# Designing an antibody Fv against a phosphopantetheine-binding protein from Thermodesulfobacteriota

Target sequence: MTRFEKVQGLIQKAGKGKVAVEKIVPAADLRSDLGLDSLAMMELLVLTEEAFGLTISKEDAVATKTVGEMIAYIDSHVTA

Starting Fv, numbered sequentially along each chain: VH: EVQLVESGGGLVRPGRSLRLSCTVSGFTLSDYGISWVRQAPGKGLEWISFIETENYGETKEYAASVKGRFTISRDDSKNIAYLQMNSLKTEDTAVYYCTRFGELDDLLWFFGYLGVWGQGTTVTVSS VL: DIQMTQSPSSLSASVGDRVTITCRTSQDISHSVAWYQQKPGKAPKLLIFDASKLKTGVPSRFSGSGSGTVFTLTISSLQPEDFAAYYCQQDRKIYWTFGQGTRLEIK

Predicted structure:
Amino acid sequence: MTRFEKVQGLIQKAGKGKVAVEKIVPAADLRSDLGLDSLAMMELLVLTEEAFGLTISKEDAVATKTVGEMIAYIDSHVTA
Amino acid sequence: EVQLVESGGGLVRPGRSLRLSCTVSGFTLSDYGISWVRQAPGKGLEWISFIETENYGETKEYAASVKGRFTISRDDSKNIAYLQMNSLKTEDTAVYYCTRFGELDDLLWFFGYLGVWGQGTTVTVSS
Amino acid sequence: DIQMTQSPSSLSASVGDRVTITCRTSQDISHSVAWYQQKPGKAPKLLIFDASKLKTGVPSRFSGSGSGTVFTLTISSLQPEDFAAYYCQQDRKIYWTFGQGTRLEIK
């Protein structure tokens, strides 16, 4: 699985099947384009920490607005 | 000044209903999720309900202790949130607080810590 | 639900003392803990969020630490206005839950 495919899966899981997979593209804003509410954003944070073994500050989570920014954040914090 | 003011508390018999209001000022209600937290006499704090913004679907959640009996709602045009409490039990006797998520000057409204609280309204359910 | 257990349930201390209150959780919640102070007849007031971050305006004698399942609130030099009840809260998962509280009394 690519990093992008894994992130798509996490977003679908956090969105409870309400996010159309074709909308999950790097430029998409997690809130305004994908419609993730506050509970979904909280779950996405938890799922991401678990999937990648990360600890993500709430400030960093808020600063990460798009799918592409989420992937870039993961890439910069996950060791090879 | 950011302020939340609860009203509508009182003395009621078991099985009856009450509606609590949370009137906000100093901020725009439509930008924030709202929670209700209660505290029984001499006891600790219990989160009981949450409502999301209309822009994100107005998702509603309830603690198991109140689910099916209480209904949270909001009227953003009036800057008021509500808690409809049906089938009241003596165990529902408490001070009820409405709360807003996050820090005063922060856009962290979707995290679950409670940055702003009202003064509370007392509900007493007694025979 | 994630259970939050505070210890001690009550504590007597003198002005100037260092005080530590512990919160234990039933599962790993990373840093998702907030601490509240409640004075008699008043609403709770947020002190600390994200385990260790002070809310703006909270005196620096308050500090929080911990991660995973054990968290502490520390008051480094107790002041007269600090005699109150203290609650921890998890914000990792809905249904958000509180500890049962710790009553801090003047000795």

All structures and binding effects here are computed, not measured in a laboratory.

## VH G112L and Y113Q

In CDR-H3, VH G112 grazes target M42 and VH Y113 grazes target K58. The mutant's interface is predicted to be about as stable as that of the parent, the best design so far, which stays. VH L112 packs against target S38, L39 and M42, but lost CDR-H2 hydrogen bonds to target S38 and D37 may cancel the gain.

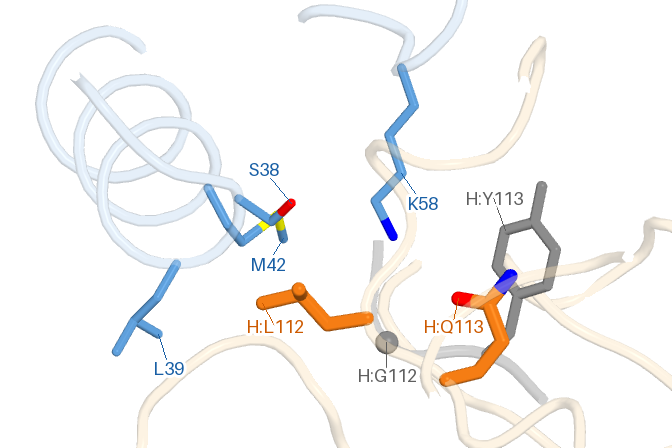
VH G112L and Y113Q near target S38, L39, M42 and K58, with old side chains gray, new ones orange and target residues blue. Each close-up shows one of several predicted models, with close polar atoms joined by dashes; the text counts only contacts that most of the models share.

## VH Y56K and F111R

VH Y56 in CDR-H2 rests against target R31 and D37, and VH F111 in CDR-H3 against target K58. Predicted binding is far looser, with no reliable pose. Both changes replace a ring with a positive charge near a positive target residue, so repulsion is plausible.

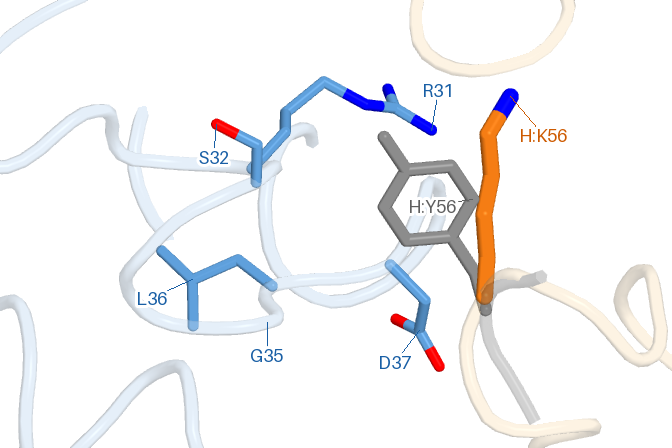
VH Y56K beside target R31 and D37.

## VH E52H and VL K53R

VH E52 hydrogen-bonds to target S38, including its backbone, while VL K53 in CDR-L2 forms a salt bridge with target E59. The mutant is expected to associate much less readily, and its placement is uncertain. Arginine keeps the charge, so histidine disrupting the hydrogen bonds is the likelier, though unproven, cause.

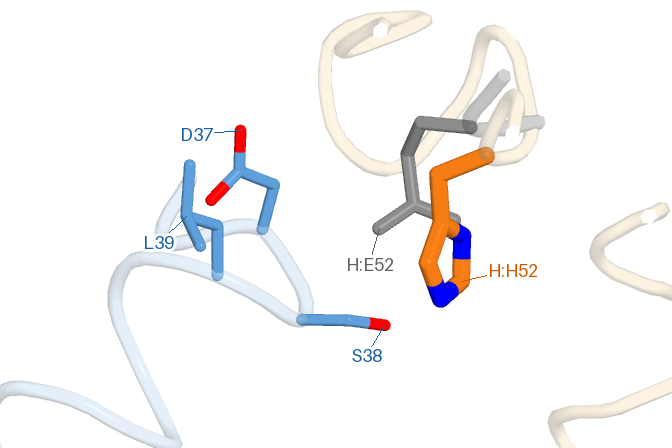
VH E52H near target D37, S38 and L39.

## VH Y56N and VL S30D

VH Y56 lies against target R31 and D37, and VL S30 in CDR-L1 brushes target E49 and T55. The pair is computed to be strongly destabilizing, leaving no dependable pose. Asparagine offers less packing surface, and aspartate may repel target E49.

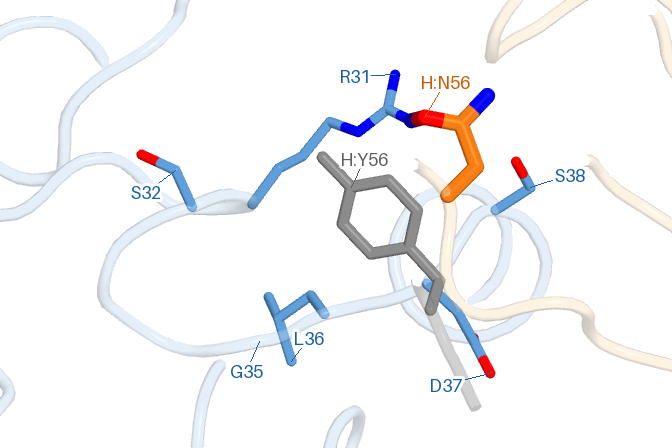
VH Y56N beside target R31 and D37.

## VH F50I and VL W96Y

VH F50 and VL W96 both pack against target L39, and the tryptophan also reaches target M42. The modelled interface is less stable. Isoleucine keeps its contact, but tyrosine only skims target L39 and loses M42, suggesting that this greasy patch favors larger side chains.

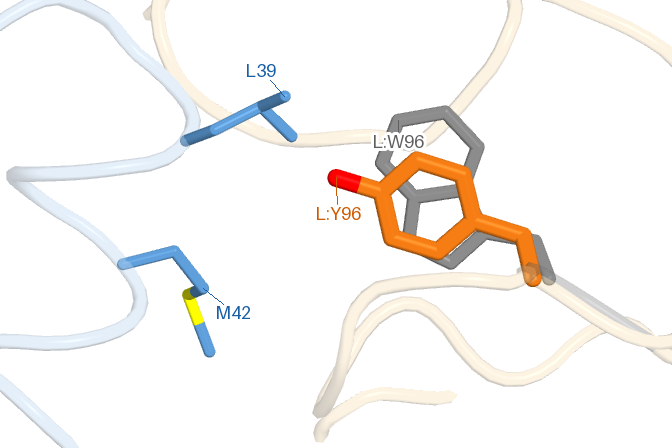
VL W96Y near target L39 and M42.

## VH Y56N and VL R92K

VH Y56 contacts target R31 and D37, while VL R92 in CDR-L3 packs on target V46 and pairs with E49. Binding is predicted to loosen. Asparagine hydrogen-bonds to target R31 and lysine keeps the salt bridge, but both give up packing that polar contacts apparently cannot replace.

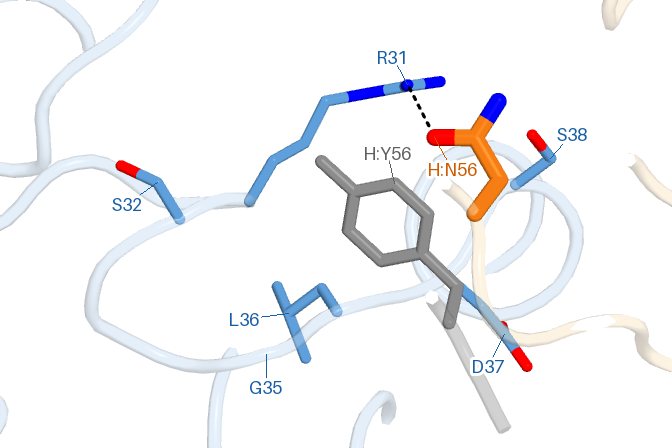
VH Y56N near target R31, D37 and S38.

## VH Y56F and L108P

VH Y56 sits against target R31 and D37, whereas VH L108 in CDR-H3 has no steady contact. The mutant is expected to associate as readily as the parent, which is retained. Phenylalanine keeps both contacts and adds target L36, so the hydroxyl looks dispensable.

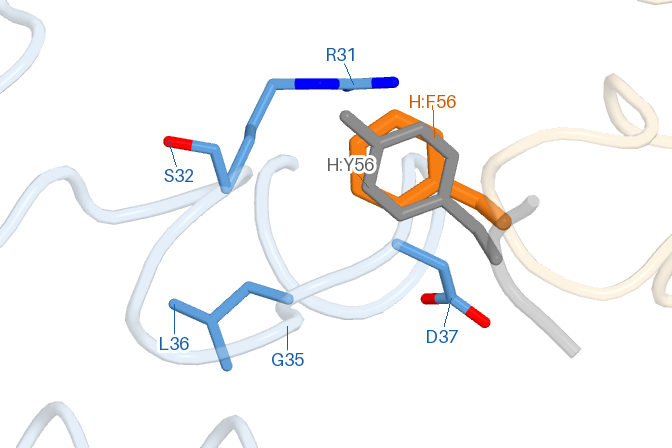
VH Y56F beside target R31, L36 and D37.

## VH F110L and VL R92T

VH F110 packs against target M41 and V62, and VL R92 engages target V46 and E49. The computed effect is strongly destabilizing, and no convincing pose emerges. Both replacements are smaller and threonine cannot form a salt bridge, so either could be responsible.

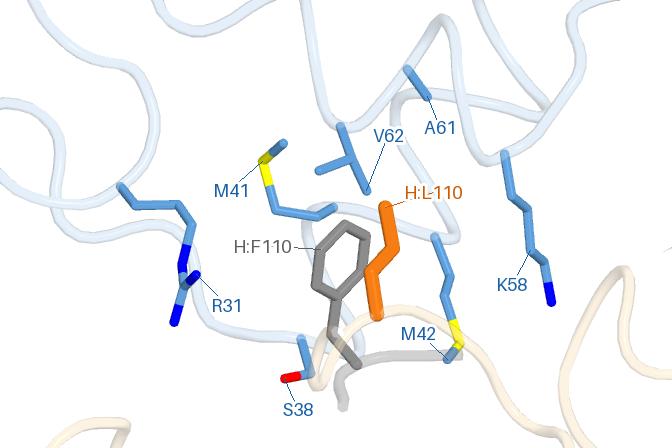
VH F110L near target M41 and V62.

## VH F50M and VL H31T

VH F50 presses on target L39, and VL H31 lightly touches target T55. The predicted interface is far less stable, with no trustworthy pose. Flexible methionine may support target L39 poorly compared with a ring, although the threonine could also contribute.

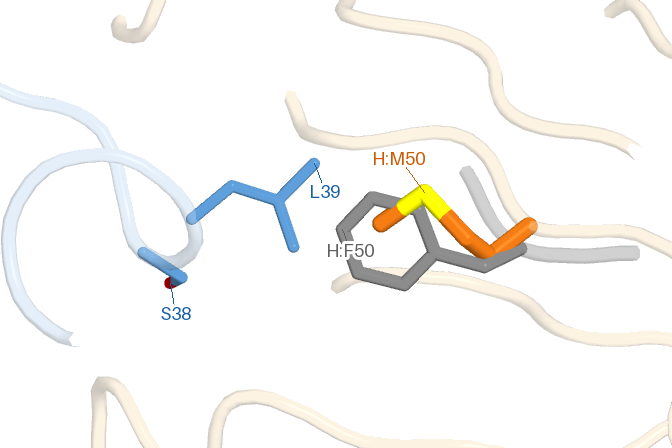
VH F50M near target S38 and L39.

## VH G33L and W109R

VH G33 in CDR-H1 has no steady contact, while VH W109 packs against target R31 and S38. Predicted binding is tighter, and this mutant becomes the parent. Leucine now packs against target S38, while arginine makes no lasting contact. Filling the space beside the serine may outweigh losing the tryptophan, but neither change is tested alone.

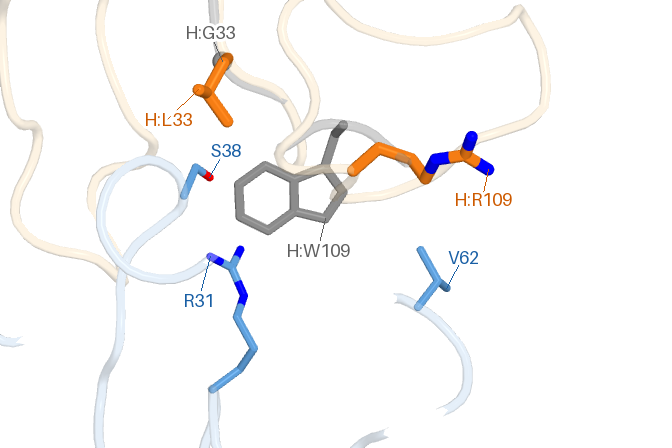
VH W109R and G33L near target R31, S38 and V62.

## VH L108P and VL K93R

VH L108 has no steady contact, and VL K93 grazes target V46. The mutant is expected to associate more readily, and both changes carry forward. Proline just reaches target V62, while arginine forms salt bridges with target E43 and E50. Its broad charged tip plausibly suits this acidic helix face, though the proline may help too.

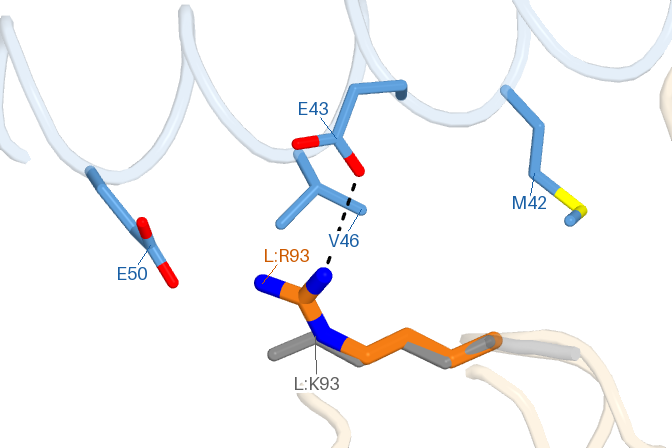
VL K93R near target E43, V46 and E50.

## VH Y56F and VL I94L

VH Y56 packs against target R31 and D37, and VL I94 against target L39. The computed effect is about neutral, so the parent stays. Both replacements keep those contacts, as one might expect from similar size and chemistry.

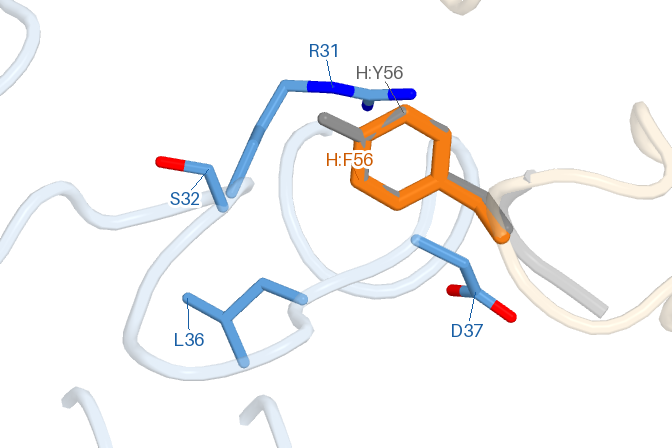
VH Y56F near target R31 and D37.

## VH N55E, Y56F and F101H, and VL H31K

VH N55 and F101 have no steady contacts, VH Y56 rests on target R31 and D37, and VL H31 brushes target T55. The modelled interface is more stable, and all four changes enter the parent.

VH E55 and H101 make no lasting contact, and VH F56 keeps the tyrosine's partners. VL K31 packs against target T55, VL S30 hydrogen-bonds to target E49, and VL D50 hydrogen-bonds to the backbone of target K58, although VL R93 loses target E50. A better-seated VL may explain the gain, but no single change can take the credit.

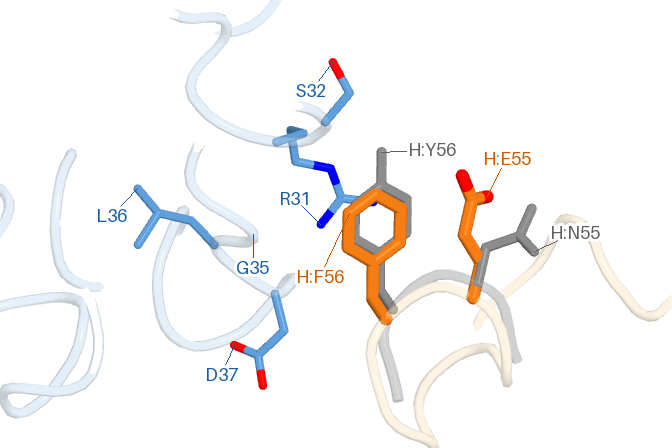
VH Y56F and N55E near target R31 and D37.

## VL D50P and I94Q

VL D50 holds target K58 through packing, a salt bridge and a backbone hydrogen bond, while VL I94 packs against target L39. Predicted binding is looser. Proline loses those contacts and glutamine only skims the leucine, so the mutant probably sacrifices both charge pairing and hydrophobic fit.

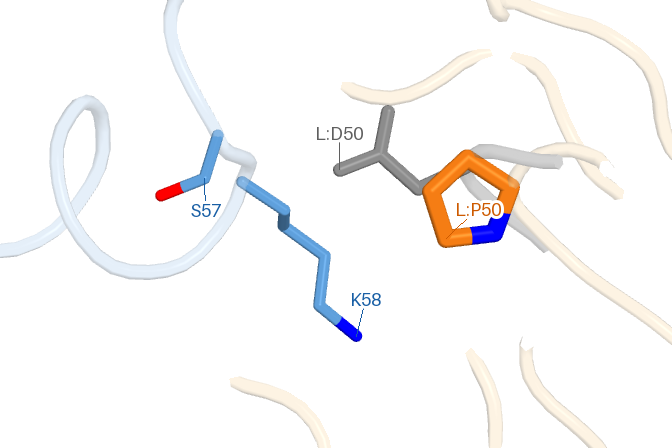
VL D50P near target S57 and K58.

## VH E52T and F56A, and VL K31Y and D50R

VH E52 hydrogen-bonds to target S38, and VH F56 packs against target R31 and D37. VL K31 touches target T55, and VL D50 holds target K58. The mutant is expected to associate far less readily, and no pose is credible. Shorter CDR-H2 side chains and a positive charge facing the target lysine are all plausible causes.

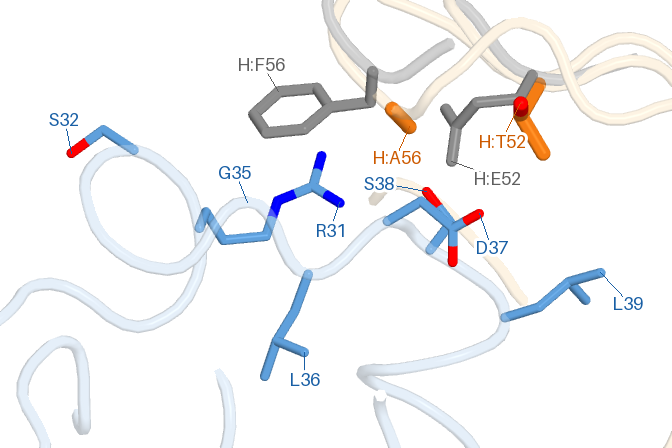
VH E52T and F56A, laid onto the parent's pose, near target R31, D37 and S38.

## VH F56M and F111Y, and VL S32D and D91Y

VH F56 packs against target R31 and D37, and VH F111 against target L45, K58 and V62. VL S32 hydrogen-bonds to target K58, and VL D91 forms a salt bridge with it. The set is computed to be strongly destabilizing.

VL D32 gains a salt bridge to target K58 as VL Y91 loses one. VH M56 loses target D37, and VH Y111 loses target L45 and V62, perhaps because its hydroxyl suits that nonpolar surface poorly.

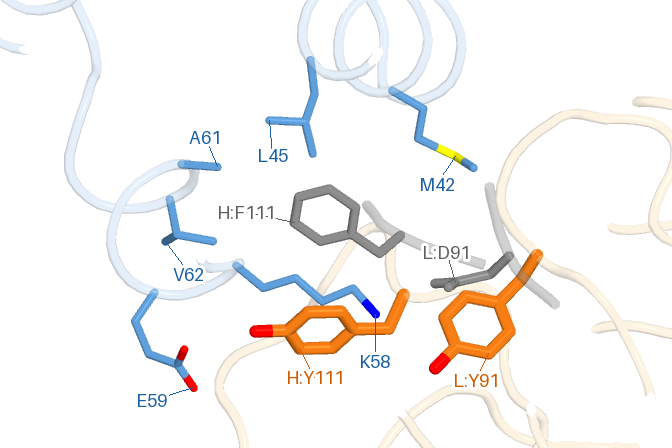
VH F111Y and VL D91Y near target M42, L45, K58 and V62.

## VH F50E and F110T

VH F50 packs against target L39, and VH F110 against target S38, M41 and V62. The predicted interface is far less stable. Glutamate hardly reaches the leucine, and threonine keeps only the serine contact. The loss of hydrophobic packing at both sites is the likely reason.

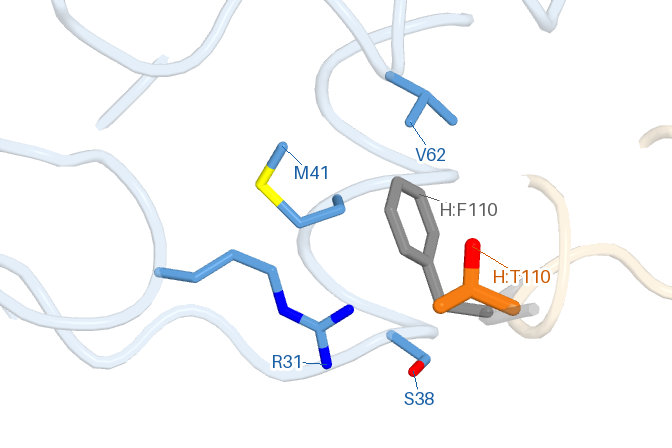
VH F110T near target S38, M41 and V62.

## What the predictions favor

The best design carries VH G33L, N55E, Y56F, F101H, L108P and W109R, with VL H31K and K93R. Its interface is modelled with confidence, and its predicted binding is far better than the starting Fv's.

Final sequence: VH: EVQLVESGGGLVRPGRSLRLSCTVSGFTLSDYLISWVRQAPGKGLEWISFIETEEFGETKEYAASVKGRFTISRDDSKNIAYLQMNSLKTEDTAVYYCTRHGELDDLPRFFGYLGVWGQGTTVTVSS VL: DIQMTQSPSSLSASVGDRVTITCRTSQDISKSVAWYQQKPGKAPKLLIFDASKLKTGVPSRFSGSGSGTVFTLTISSLQPEDFAAYYCQQDRRIYWTFGQGTRLEIK

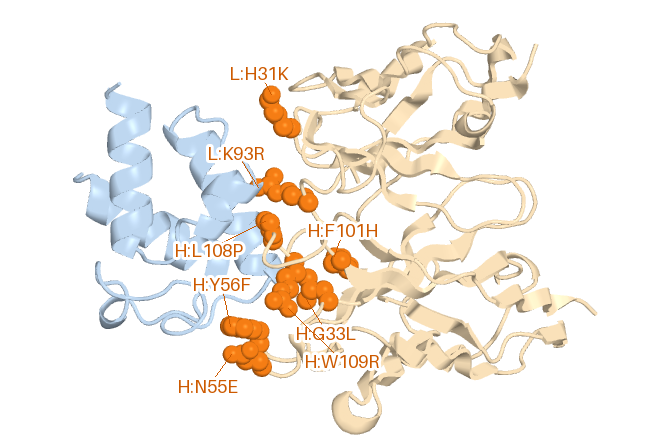
The final complex, with the target pale blue, the binder pale orange and side chains that differ from the start as orange spheres.

Because the changes come in groups, preferences at single positions are inferences. The predictions favor large nonpolar side chains over the target's hydrophobic helix surfaces. VH F50 and VL W96 cover target L39, with isoleucine or leucine at VL 94, while VH F110 and F111 cover target M41, L45 and V62. Target R31 and D37 suit an aromatic ring at VH 56, and target S38 suits hydrogen bonds from VH E52 with packing from VH L33.

Around that core, the models favor complementary charges: VL D50 and D91 for target K58, and VL R92 and R93 for target E49 and E43. They argue against shrinking the aromatic contacts or making them polar, removing the acids around target K58, and placing like charges opposite target K58 or E49.